Biochemist: The target is subunit E of a V-type proton ATPase from Thermaceae.

Its sequence is: MSKLETILQEEVLAEIQQLMAKAEEEAAAIVAEAKEKAEALVAAQQRKLETRKQAELHRAESAAELAVTTARVEAKGEVIATIYREVQGRLEELPQNPEYPTLLERLAEEAVAAVGEAEAIVVHPDDVPRLKGWAEGKGLAVQADDAVRLGVVAVAKGGKTRVANTLPDRLERAWEVLSAKVSQVLWA

The starting design, a 68-residue minibinder, is: KDERDWESWIRFIAKSFMKEINKEIEALQAKIENTPDDKKEKKKLKKKLKRRMAIYKIIGKILQIVLW

Where does it sit on the target?

Structural biologist: On a largely helical surface. The binder's first helix lies along target R90, E99, L103 and R106. Its second helix covers a hydrophobic stretch that includes target I83, V87, L91, L167, W175, V185 and L186. All structures and binding outcomes here are predictions from a modelled interface, not measurements. Each round mutates the best design so far, the parent sequence.

Biochemist: What does W9F do in the binder's first helix?

Structural biologist: It is expected to make little difference. Tryptophan rests against target E99 and L103, and phenylalanine does the same, so the smaller aromatic ring seems adequate. The parent sequence keeps W9.

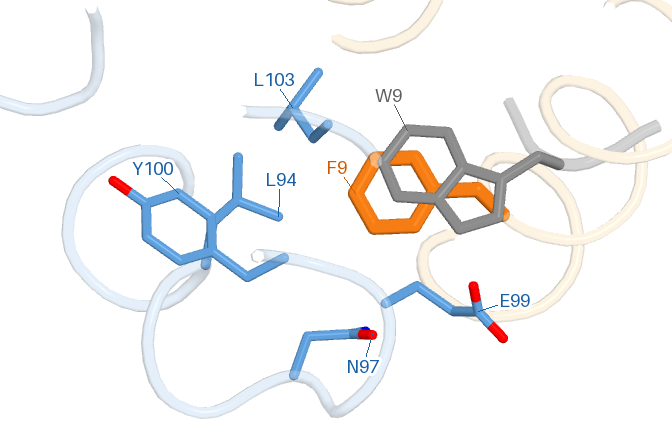
Binder W9F near target E99 and L103, with the old side chain gray, the new one orange and target residues blue. The close-ups each come from a single predicted structure, whose polar contacts are dashed; some don't hold up in repeat predictions, and the text doesn't count them.

Biochemist: And reversing a charge on that helix with E20R?

Structural biologist: Predicted binding stays about level, and E20 remains. Glutamate forms a salt bridge with target R90 but sits near the negative E93. Arginine pairs with E93 but sits near the positive R90. Either charge brings both attraction and repulsion, which probably explains the tie.

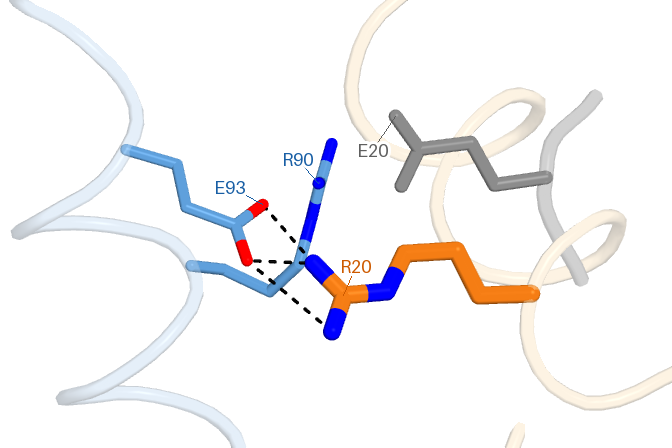
Binder E20R beside target R90 and E93.

Biochemist: What about W6Y, E20D and A54K together?

Structural biologist: They are expected to help, and all enter the parent sequence. In the first helix, Y6 gives up the tryptophan's contact with target L103 and R106, while the shorter D20 only grazes R90. In the second, A54 has no lasting contact, whereas K54 lies against target V185 and L186 and hydrogen-bonds to the V185 backbone. That foothold may outweigh the losses, but no single mutation can be credited.

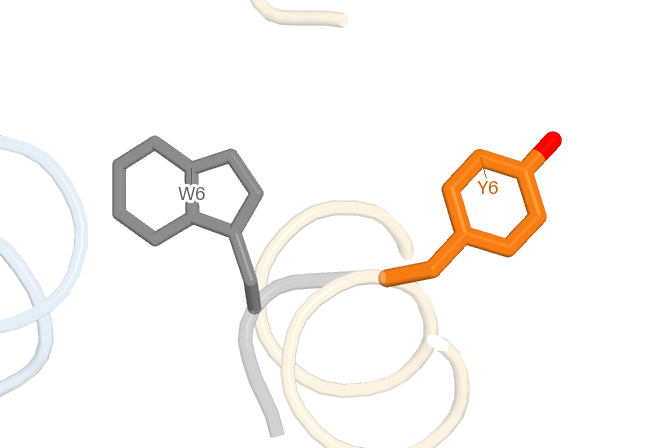
Binder W6Y, with the old binder laid onto the new pose and no target residue close enough to draw.

Biochemist: How does the combination of W9F, F12E and I62Y fare?

Structural biologist: It is expected to hurt badly and is dropped. The variant cannot be placed reliably on the target, so its contacts are unknown. In the parent sequence, W9 meets target E99 and L103, F12 skims N97, and I62, on the second helix, nestles among V87, W175 and L178. Tyrosine might crowd that hydrophobic patch, or E12 might repel nearby target glutamates. W9F alone looks neutral, but the other mutations cannot be separated.

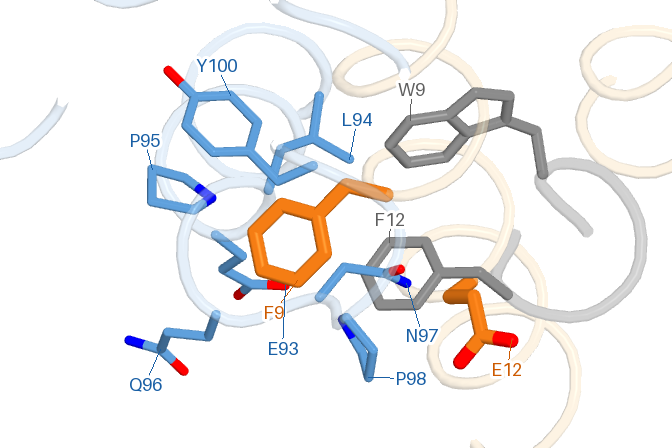
Binder W9F and F12E, with the variant laid onto the earlier pose near target E93, L94 and N97.

Biochemist: What happens with L67W, at the end of the second helix?

Structural biologist: This should also hurt greatly, so L67 stays. Leucine touches target L167, while the tryptophan variant has no dependable placement. The broad indole may simply be too large for this spot.

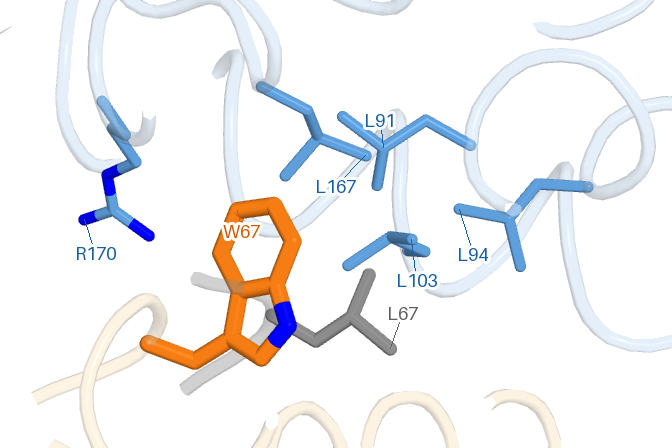
Binder L67W among target L91, L94, L103, L167 and R170.

Biochemist: And Y56V, in the same helix?

Structural biologist: That is expected to help, and it is carried forward. Neither side chain touches the target consistently, so direct contacts don't explain the gain. Elsewhere, binder I13 now meets target E99, binder S16 hydrogen-bonds to target N97, and binder R52 forms a salt bridge with target E86. Removing the ring may let the helices settle differently.

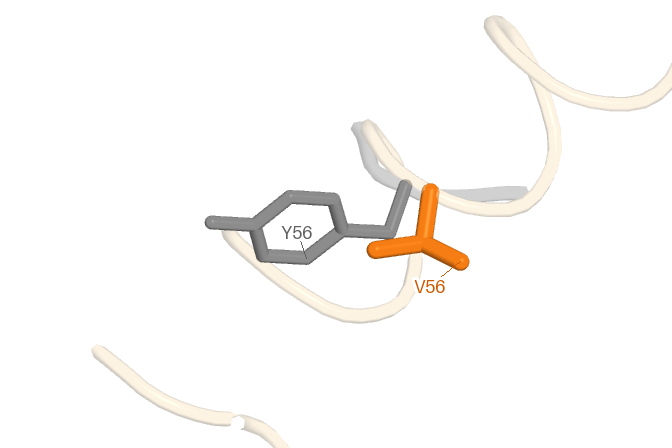
Binder Y56V, with no target residue close enough to draw.

Biochemist: Back on the first helix, what does I21Y do?

Structural biologist: The prediction is that it helps, so Y21 joins the parent sequence. Isoleucine simply leans on target R90. Tyrosine preserves that contact and adds hydrogen bonds to target E86 and R90. A ring tipped with a hydroxyl seems well suited to this charged patch.

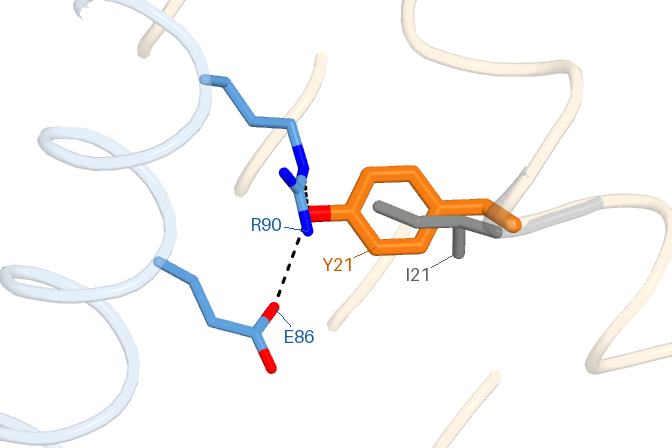
Binder I21Y beside target E86 and R90.

Biochemist: What about W9Y?

Structural biologist: No real change is expected, and W9 stays. Both rings contact target E99, T102 and L103. Tryptophan hydrogen-bonds to E99, and tyrosine to the backbones of E99 and L103. Binder L67 and W68 also gain backbone hydrogen bonds to target R106, so extra modelled bonds need not mean a better design.

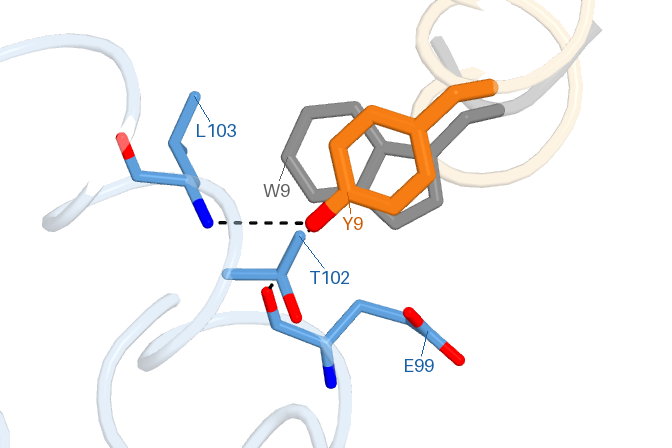
Binder W9Y near target E99, T102 and L103.

Biochemist: And I58M, in the second helix?

Structural biologist: It comes out roughly neutral in the prediction, so I58 is retained. Isoleucine lies across target V182, V185 and L186. Methionine keeps the valines but loses L186, suggesting that this patch tolerates some variation in hydrophobic shape.

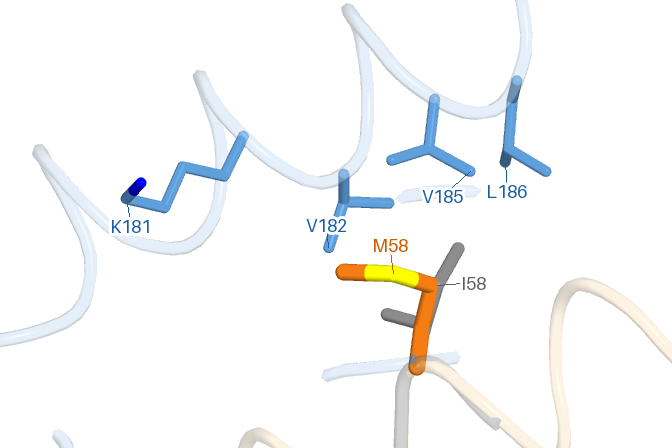
Binder I58M near target K181, V182, V185 and L186.

Biochemist: How does F12M, in the first helix, turn out?

Structural biologist: Methionine is expected to help here and is adopted. Both residues rest against target E99, so the contacts leave the improvement unexplained. A flexible chain might fit more comfortably than a rigid ring.

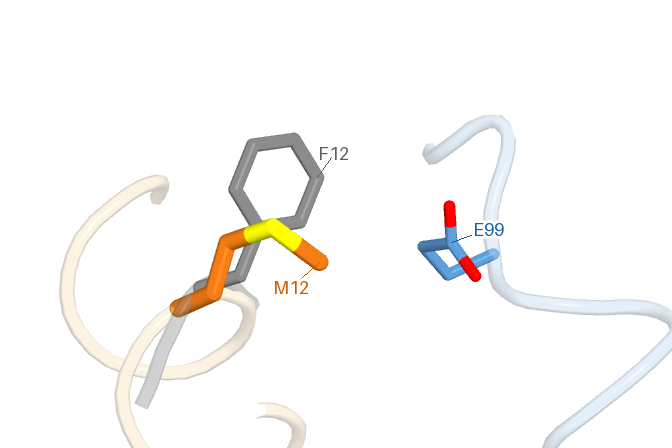
Binder F12M beside target E99.

Biochemist: What does a round with L67F show?

Structural biologist: It is expected to hurt, and leucine remains. Phenylalanine keeps the contacts with target L103 and L167 and also reaches L91 and L94. Other contacts shift: binder D20 gains a salt bridge to target R90, but binder S16 and Y21 lose their hydrogen bonds to target N97 and R90, respectively. Together with L67W, this suggests that aromatic bulk here disturbs the wider fit.

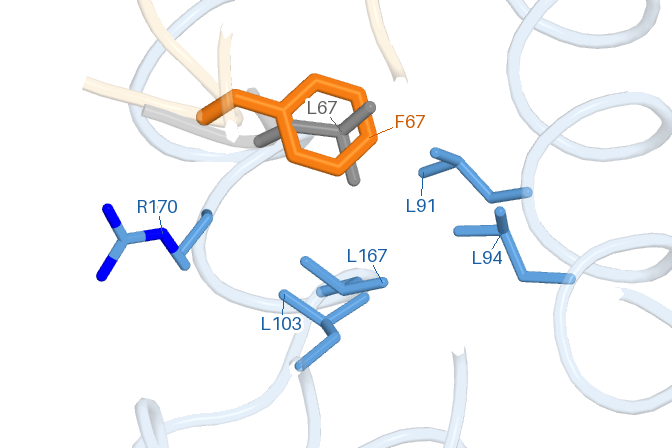
Binder L67F among target L91, L94, L103, L167 and R170.

Biochemist: And I13R, on the first helix?

Structural biologist: Predicted binding is badly hurt, so the mutation is discarded. Isoleucine sits against target E99, whereas arginine merely brushes L94, N97 and E99, forming no salt bridge. Binder M12 also loses target E99, and binder V66 loses target L167. A long, charged side chain seems to fit poorly despite the nearby glutamate.

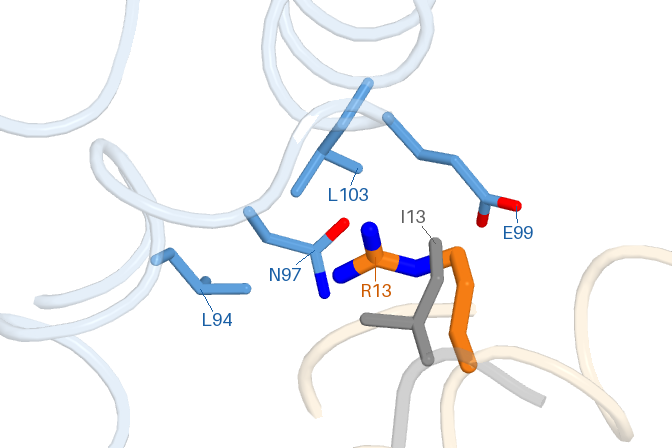
Binder I13R near target L94, N97, E99 and L103.

Biochemist: What about K54G, on the second helix?

Structural biologist: Expect it to hurt severely. Lysine touches target L186 in this parent sequence, while glycine makes no lasting contact, and binder M12 slips off target E99. Glycine also tends to destabilize helices, so both lost contact and a looser backbone could contribute. K54 stays.

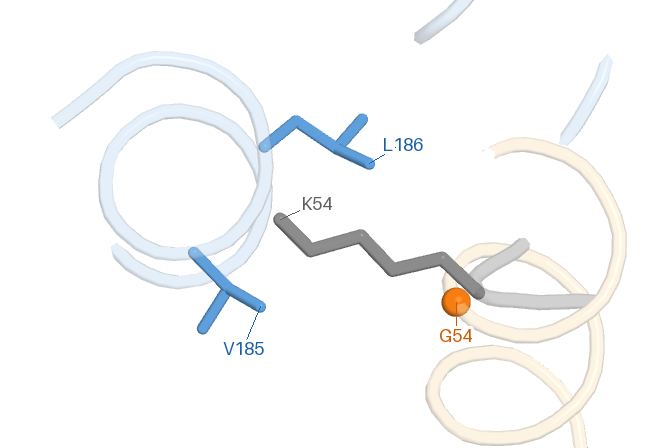
Binder K54G near target V185 and L186.

Biochemist: How does F17V, in the first helix, fare?

Structural biologist: It is expected to help and becomes part of the parent sequence. Phenylalanine contacts target R90 and L94; valine, though smaller, also meets E93, perhaps because the helix can sit closer. Binder L67 gains a backbone hydrogen bond to target R106, while binder Y21 and W68 lose their hydrogen bonds to target R90 and R170, respectively. The benefit may lie in the overall seating.

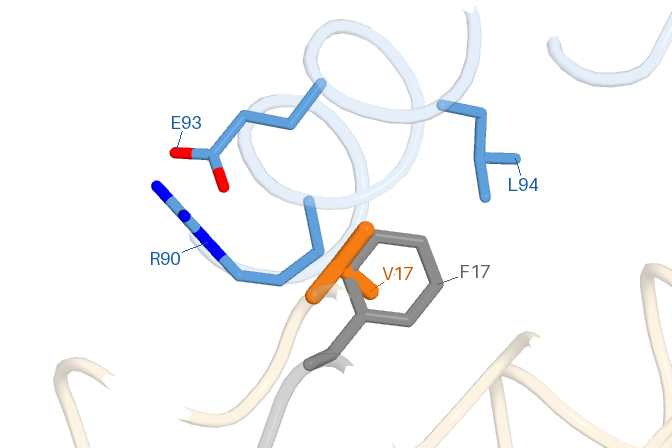
Binder F17V beside target R90, E93 and L94.

Biochemist: And L63F, in the second helix?

Structural biologist: That mutation is expected to hurt a great deal, so L63 is kept. Leucine lies against target R90 and L91, and phenylalanine adds L94. Although binder D20 gains a salt bridge with target R90, binder W9 no longer rests on target E99, nor binder V17 on target E93. The ring may wedge the first helix out of position.

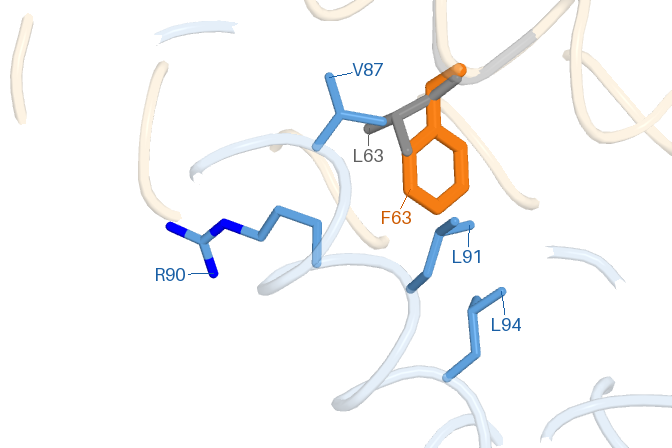
Binder L63F among target V87, R90, L91 and L94.

Biochemist: Which design is best overall?

Structural biologist: The one carrying W6Y, F12M, F17V, E20D, I21Y, A54K and Y56V. It is predicted to bind far better than the start, with a confidently modelled interface.

Its sequence is: KDERDYESWIRMIAKSVMKDYNKEIEALQAKIENTPDDKKEKKKLKKKLKRRMKIVKIIGKILQIVLW

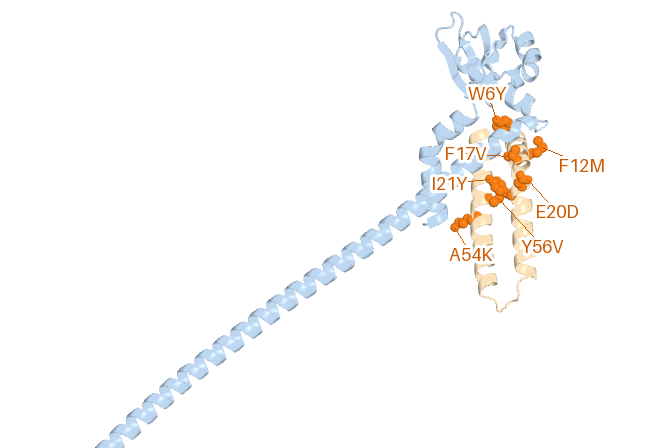
The final complex, with the target pale blue, the binder pale orange and side chains that differ from the start as orange spheres.

Biochemist: So what does this target want from a binder?

Structural biologist: The predictions favor an aliphatic face on the second helix, where binder I55, I58, I59, I62, L63, I65, V66 and L67 cover the target's hydrophobic stretch. Leucine is preferred to aromatic rings at 63 and 67, while 58 accepts methionine. At the edges, binder K54 reaches target V185 and L186, and binder R52 pairs with target E86.

On the first helix, they favor an aromatic at 9, methionine at 12 and isoleucine at 13 around target E99, a compact valine at 17 against target R90, E93 and L94, and tyrosine at 21 to hydrogen-bond with target E86. Reversing the charge at binder position 20 offers no evident gain, and valine beats tyrosine at 56 without steady target contact.

They disfavor arginine at 13, glycine at 54 and the combination of W9F, F12E and I62Y. They also caution against enlarging the binder's interface leucines: a bigger side chain can touch more of this target and still weaken predicted binding.